# Mutating a nanobody against a Corynebacterium DUF4258 protein

The target was a DUF4258 domain-containing protein from Corynebacterium.

Target sequence: MAEQGIGPDNSVNYIAKGNPSRPPNYVAGITPHAQKRMAERGVSREQVIDAVAAPDRYLWSSENNTWNVARGNLRIAINNNAWVVTVIKLR

Starting nanobody (VHH): DVQLQASGGGSVQAGGSLRLSCVASQNILDIYSMGWYRQVPGSQRERVALINDRIILYAGSVEGRFTISRDNAKNSIYLQMNNLKPEDSAVYYCRAVLGEAYWGQGTQVTVSS

Predicted starting complex, target first:
């Protein structure tokens, strides 16, 4: 699945193809890397789906070419194809 | 900035029904997601139901008894609560996400045996 390399931060230098202004609000997939992180950190698939569907906030990361979706102590990196690429649990 | 007005709480006997309503100040087609949360004193707010343009999710404890819906013309979401149990007693809050989360004022639901 192709990764979108262009972020929709407030400086939109290349947005003619509709780089979205917000993350996907659903999960199409979870990469093997993200699955490993979830297992290591005790994060369920249901928690990830819920966080993406109803986050506390979201912000585009041009460094990673992903959306940073925040819910409670969870930080979820999701790309514009709705694939979760990593999961961080803050403490 | 999203303002939310929740209503429909009240007291009911176990097995009864209530319908909660939440009106948003903006077009709900522009809102990332909306939902209902509830809180018992001393606990964290818990998600009861959420709805966006792709999915609906319920807490396991209410699935099959509660139904979330939205009415785009009225800028509203609803929570139909059937077969209410004493453990459903809580303050219910409407929540909307548009860049960040916004909360309505709570509405009390009290279910007596």
């Amino acid at each position: 699945m192709a990764e979108q390399g262009i972020g929709p931060d407030n400086s939109v230098n290349y947005i003619a193809k509709g780089n979205p202004s917000r993350p996907p609000n659903y999960v199409a997939g979870i990469t093997p890397h993200a699955q490993k992180r979830m297992a290591e950190r005790g994060v369920s698939r249901e928690q990830v789906i819920d966080a993406v569907a109803a986050p506390d906030r979201y912000l585009w990361s041009s460094e990673n070419n992903t959306w940073n979706v925040a819910r409670g102590n969870l930080r979820i990196a999701i790309n514009n194809n709705a694939w979760v690429v990593t999961v961080i649990k803050l403490r | 900035d999203v303002q939310l007005q929740a209503s429909g709480g009240g007291s009911v006997q176990a097995g009864g029904s209530l319908r909660l309503s939440c009106v948003a100040s903006q077009n709900i087609l522009d809102i990332y997601s909306m939902g209902w949360y509830r809180q018992v004193p001393g606990s964290q707010r818990e998600r009861v139901a959420l709805i966006n343009d792709r999915i609906i999710l319920y807490a396991g404890s209410v699935e099959g008894r509660f139904t979330i819906s939205r009415d785009n013309a009225k800028n509203s979401i609803y929570l139909q609560m059937n077969n209410l149990k004493p453990e459903d007693s809580a303050v219910y809050y409407c929540r909307a996400v548009l860049g960040e989360a916004y909360w309505g004022q709570g509405t009390q639901v009290t279910v007596s045996s």

The site on the target comprised a loop from Arg22 to Tyr26, a helical stretch from Ile49 to Ala53, and a turn through Ala54 and Pro55 into a strand from Asp56 to Tyr58, with Arg71 nearby. Numbering is sequential along each chain and follows no antibody scheme. All structures and effects on binding were predicted by a model, not measured.

## 1. Glu100Tyr

Glu100Tyr left predicted binding basically where it was, and the starting design remained the running best. In CDR3, the glutamate had only grazed target Asp56 and Arg57. The tyrosine lay against Arg57, but the closer contact brought no evident benefit.

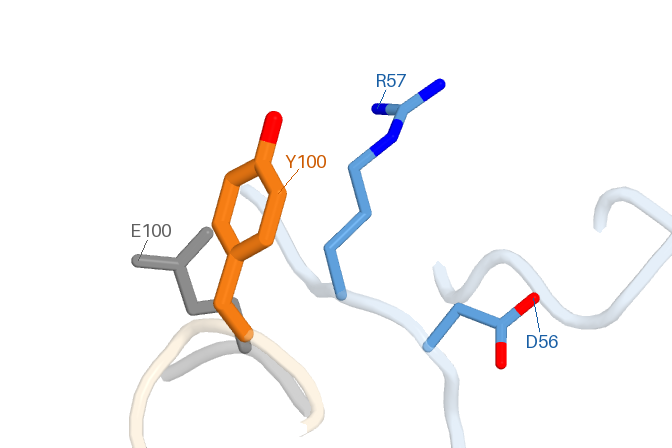
Glu100Tyr beside target Asp56 and Arg57, with the old side chain gray, the new one orange and target residues blue. In every panel, a dashed line is a polar contact in that particular model; the description keeps to bonds found in a majority of the models.

## 2. Leu50Phe/Ile55Leu

Given Leu50Phe/Ile55Leu, the model expected diminished binding, and the pair was dropped. In CDR2, Leu50 had rested on target Ala53 and Ala54, and Ile55 on Ala53. The variant could not be placed reliably. A phenyl ring may have been too bulky against these alanines, though neither mutation was tested alone.

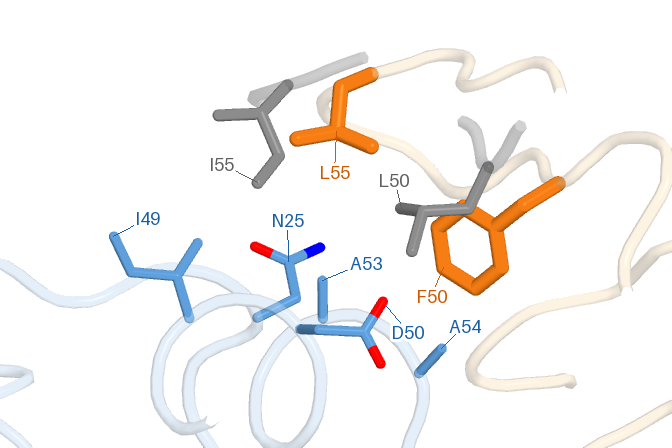
Leu50Phe/Ile55Leu with target Asn25, Ile49, Asp50, Ala53 and Ala54.

## 3. Asn52Glu

Asn52Glu was predicted to impair binding severely and was discarded. This CDR2 asparagine had sat against target Asn25 and hydrogen-bonded to its backbone, while the variant had no dependable binding geometry. Glutamate is longer, charged and unable to donate a side-chain hydrogen bond, which probably made it a poor fit so near the target backbone.

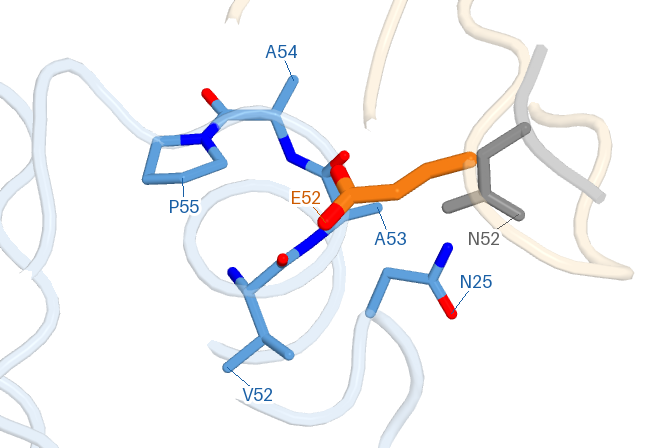
Asn52Glu laid onto the earlier design's pose, with target Asn25 and Val52 to Pro55.

## 4. Leu98Asp

Leu98Asp in the binder was expected to raise affinity for the target, and it entered the running best. The CDR3 leucine had only brushed target Tyr58, whereas the aspartate formed a salt bridge with target Arg22. Trading a mostly idle hydrophobic group for a complementary charge plausibly explained the gain.

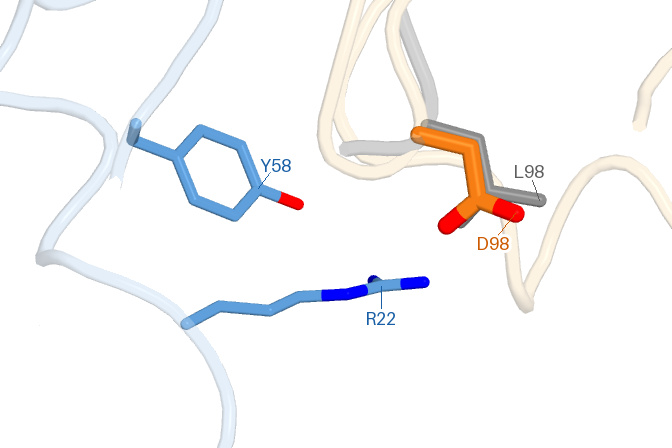
Leu98Asp with target Arg22 and Tyr58.

## 5. Tyr32Asn

Tyr32Asn pushed predicted binding sharply downward and was not kept. The CDR1 tyrosine had nestled among target Arg22, Pro23, Pro24, Asn25, Pro55 and Tyr58, hydrogen-bonding to the backbones of target Pro24 and Val52. With asparagine, the binder's placement became uncertain. A small amide presumably could neither fill this pocket nor bridge loop and helix.

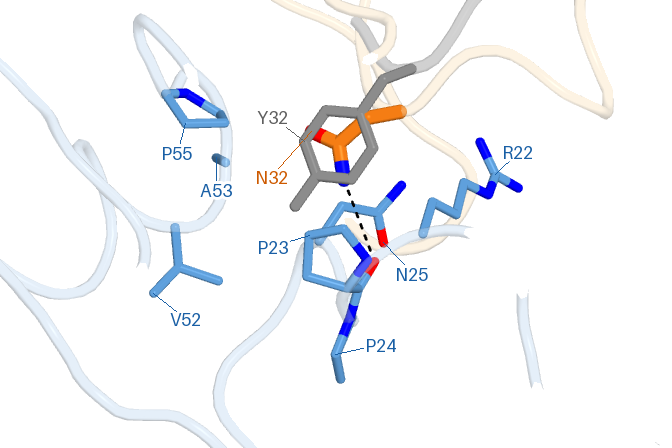
Tyr32Asn with target Arg22 to Asn25, Val52, Ala53 and Pro55.

## 6. Ile31Leu

With Ile31Leu, the model expected improved binding, and the mutation joined Leu98Asp in the running best. The CDR1 isoleucine had scarcely reached target Arg22, but the leucine's backbone hydrogen-bonded to it. Binder Tyr32 also gained a bond from its backbone to target Asn25, while binder Ile55 eased away from target Ala53. Because both new bonds used the binder's main chain, removing the beta branch may have let CDR1 settle closer to the target loop.

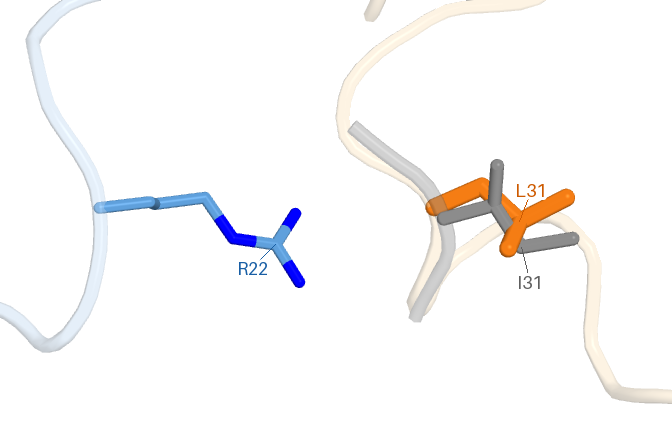
Ile31Leu with target Arg22.

## 7. Asn52Tyr

Asn52Tyr greatly impaired modelled binding and was set aside. The asparagine's close fit and hydrogen bond at target Asn25 gave way to a complex the model could not resolve. Together with the glutamate result, this suggested that the position had room for only a compact side chain.

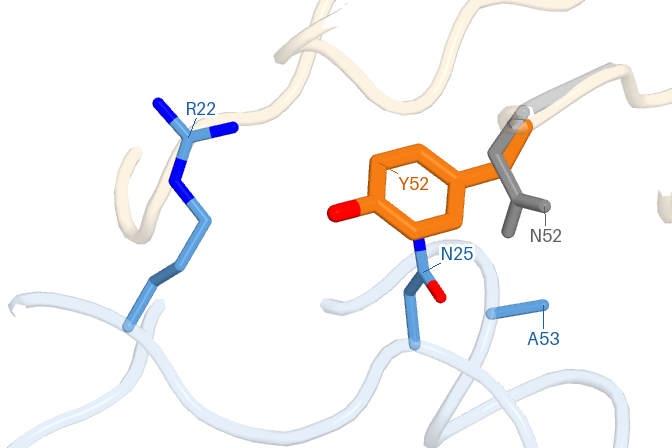
Asn52Tyr laid onto the earlier design's pose, with target Arg22, Asn25 and Ala53.

## 8. Val97Phe

Val97Phe was expected to lower affinity substantially, so the running best stood. The CDR3 valine had leaned on target Pro55, and the phenylalanine spread further across Asp56, Arg57 and Tyr58. However, binder Arg95 lost its salt bridge to target Asp56 and its bond to the Ala54 backbone, and binder Gly99 lost its main-chain pairing with target Tyr58. The ring seemed to wedge CDR3 away from these polar partners.

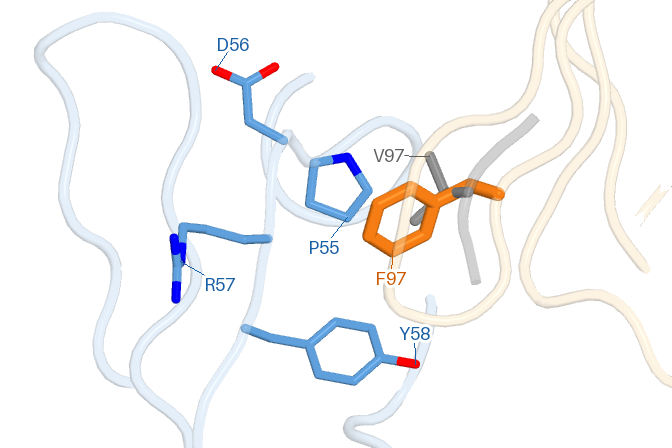
Val97Phe with target Pro55, Asp56, Arg57 and Tyr58.

## 9. Ser33Phe/Glu100Gln

Ser33Phe/Glu100Gln drove computed binding far downward and was rejected. Ser33 in CDR1 had hydrogen-bonded to the backbone of target Ala53, while Glu100 in CDR3 only skirted target Asp56 and Arg57. No trustworthy pose emerged. Replacing a small bonded hydroxyl with a large ring was the likelier cause, but the two effects were not separated.

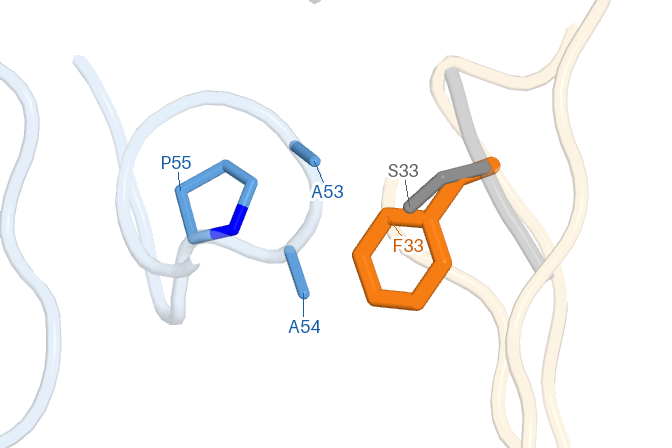
Ser33Phe with target Ala53, Ala54 and Pro55.

## 10. Asp98Tyr

Given Asp98Tyr, the model expected weaker binding, and the aspartate stayed. The tyrosine gave up the CDR3 salt bridge to target Arg22 for a glancing contact with target Tyr58, and binder Tyr32 lost its packing against target Pro24. This echoed the original leucine and supported charge pairing as the useful feature here.

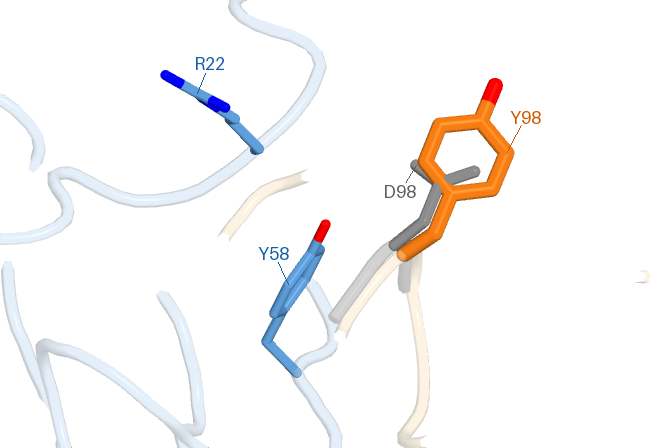
Asp98Tyr with target Arg22 and Tyr58.

## 11. Leu50Tyr/Val97Ala

Leu50Tyr/Val97Ala was predicted to impair binding heavily and was dropped. Binder Leu50 had covered target Ala53 and Ala54, and binder Val97 had covered target Pro55, but the variant could not be positioned with confidence. The tyrosine may have crowded the end of the helix, the alanine may have left a gap over the proline, or both.

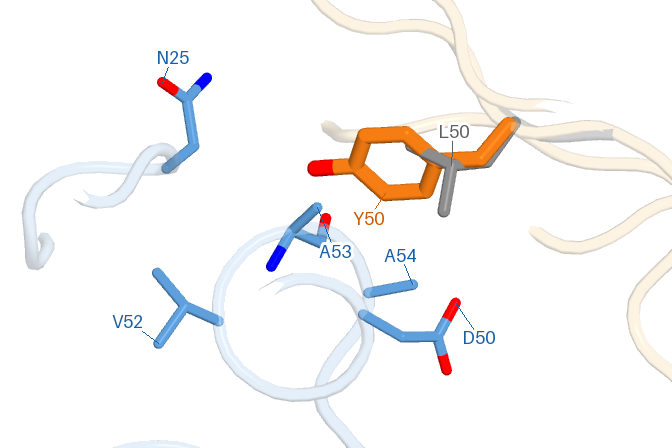
Leu50Tyr laid onto the earlier design's pose, with target Asn25, Asp50 and Val52 to Ala54.

## 12. Arg54His/Asp98Glu

Arg54His/Asp98Glu in the binder was expected to lower affinity greatly and was not retained. Arg54 in CDR2 had lain against target Tyr26 and hydrogen-bonded to it, while Asp98 in CDR3 paired with target Arg22. The new complex was too uncertain to interpret. Histidine lacks arginine's reach, and glutamate carries its charge farther out than aspartate, so either could have been responsible.

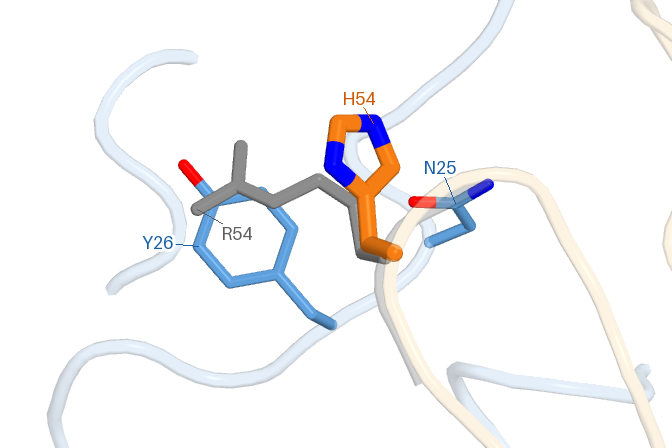
Arg54His laid onto the earlier design's pose, with target Asn25 and Tyr26.

## 13. Leu29Lys/Leu50Val

Leu29Lys/Leu50Val pushed predicted binding upward, and both mutations entered the running best. Position 29 in CDR1 had no consistent target contact before or after. In CDR2, valine rested on target Ala53 and Ala54 just as leucine had. The contacts therefore did not explain the gain, and neither mutation could be credited alone.

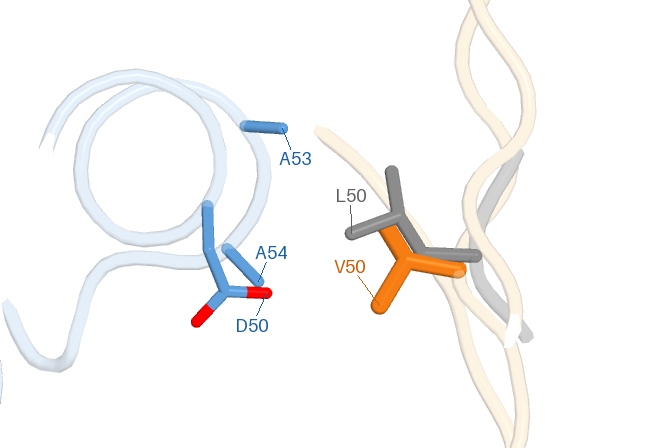
Leu50Val with target Asp50, Ala53 and Ala54.

## 14. Ile55Gly/Glu100Asp

With Ile55Gly/Glu100Asp, the model expected diminished binding, and the running best was unchanged. Ile55 in CDR2 had lightly touched target Asn25, Ile49 and Ala53, whereas glycine made no lasting contact. In CDR3, Asp100 stayed as marginal to target Asp56 and Arg57 as the glutamate had been. Binder Arg54 lost its hydrogen bond to target Tyr26, perhaps because the adjacent glycine loosened CDR2, although that mutation was not isolated.

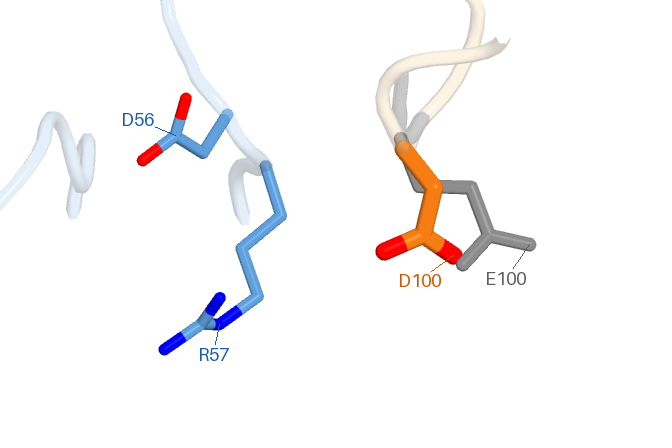
Glu100Asp with target Asp56 and Arg57.

## 15. Ser33Pro/Arg95Tyr

Ser33Pro/Arg95Tyr severely impaired computed binding and was discarded. Binder Ser33 had bonded to the backbone of target Ala53. Arg95 in CDR3 had bonded to the backbones of target Ala54 and Pro55 and formed a salt bridge with Asp56, despite the like charge of target Arg71 nearby. The variant found no convincing placement. Proline lacks serine's hydroxyl and tyrosine lacks arginine's charge, so either may have broken this network.

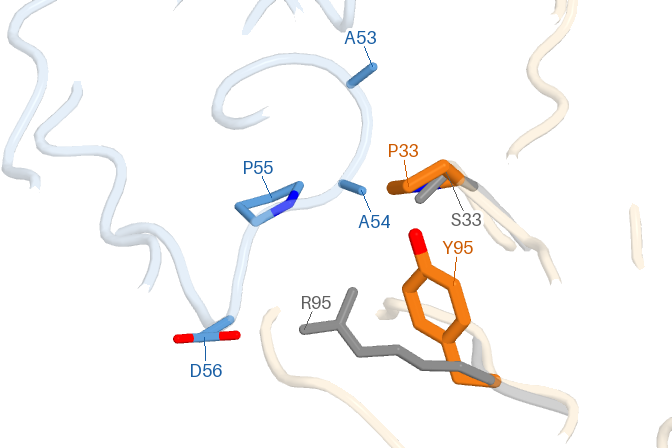
Ser33Pro/Arg95Tyr laid onto the earlier design's pose, with target Ala53 to Asp56.

## 16. Tyr32His/Gly99Tyr

Tyr32His/Gly99Tyr was expected to lower affinity steeply and was not kept. In CDR1, histidine retained much of the tyrosine's packing but lost that against target Pro24, along with the bonds to the backbones of Pro24 and Val52. Binder Leu31 also lost its bond to target Arg22. In CDR3, Tyr99 preserved glycine's main-chain bonds to target Tyr58, lay against that residue and bonded to the backbone of target Ser21. The contacts pointed toward the CDR1 losses as the cause, but the paired test could not confirm it.

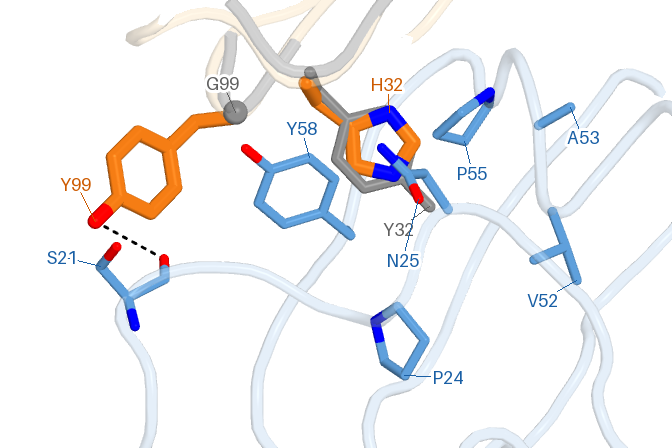
Tyr32His/Gly99Tyr with target Ser21, Pro24, Asn25, Val52, Ala53, Pro55 and Tyr58.

## The overall best and what the target favored

The overall best carried Leu29Lys/Ile31Leu/Leu50Val/Leu98Asp. It was predicted to bind far better than the starting design, with a confidently modelled interface.

Final nanobody: DVQLQASGGGSVQAGGSLRLSCVASQNIKDLYSMGWYRQVPGSQRERVAVINDRIILYAGSVEGRFTISRDNAKNSIYLQMNNLKPEDSAVYYCRAVDGEAYWGQGTQVTVSS

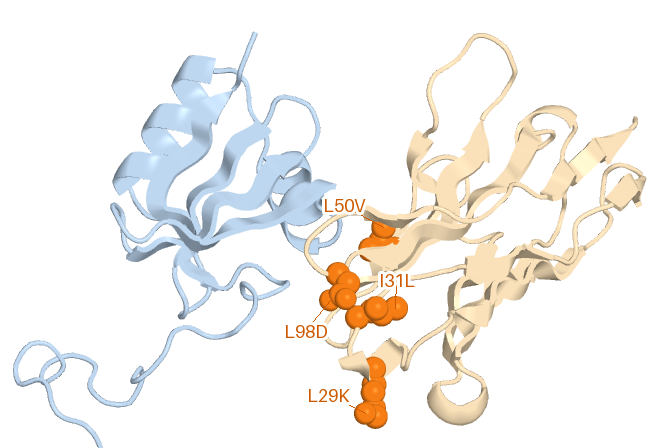
The final complex, with the target pale blue, the binder pale orange and side chains that differ from the start as orange spheres.

The predictions favored a binder that satisfied the target's exposed backbone. Its apparent anchor was tyrosine at position 32, with a ring to fill the pocket between loop and turn and a hydroxyl to reach the backbone there. Around it, they favored a compact asparagine at 52 against target Asn25, an aspartate at 98 opposite target Arg22, leucine at 31, and modest aliphatic side chains at 50 and 97 over target Ala53 to Pro55. Binder Ser33, Arg54 and Arg95 also looked worth keeping for their polar bonds, though each was changed only in a pair. Binder position 100 seemed peripheral.

The predictions disfavored shrinking binder residue 32, enlarging 52, removing the charge at 98 and placing an aromatic ring at 97. Paired trials also cautioned against rings at 33 and 50 and glycine at 55. Extra packing did not help predicted binding where it came at the cost of the hydrogen bonds and salt bridges along the target's loop, turn and strand.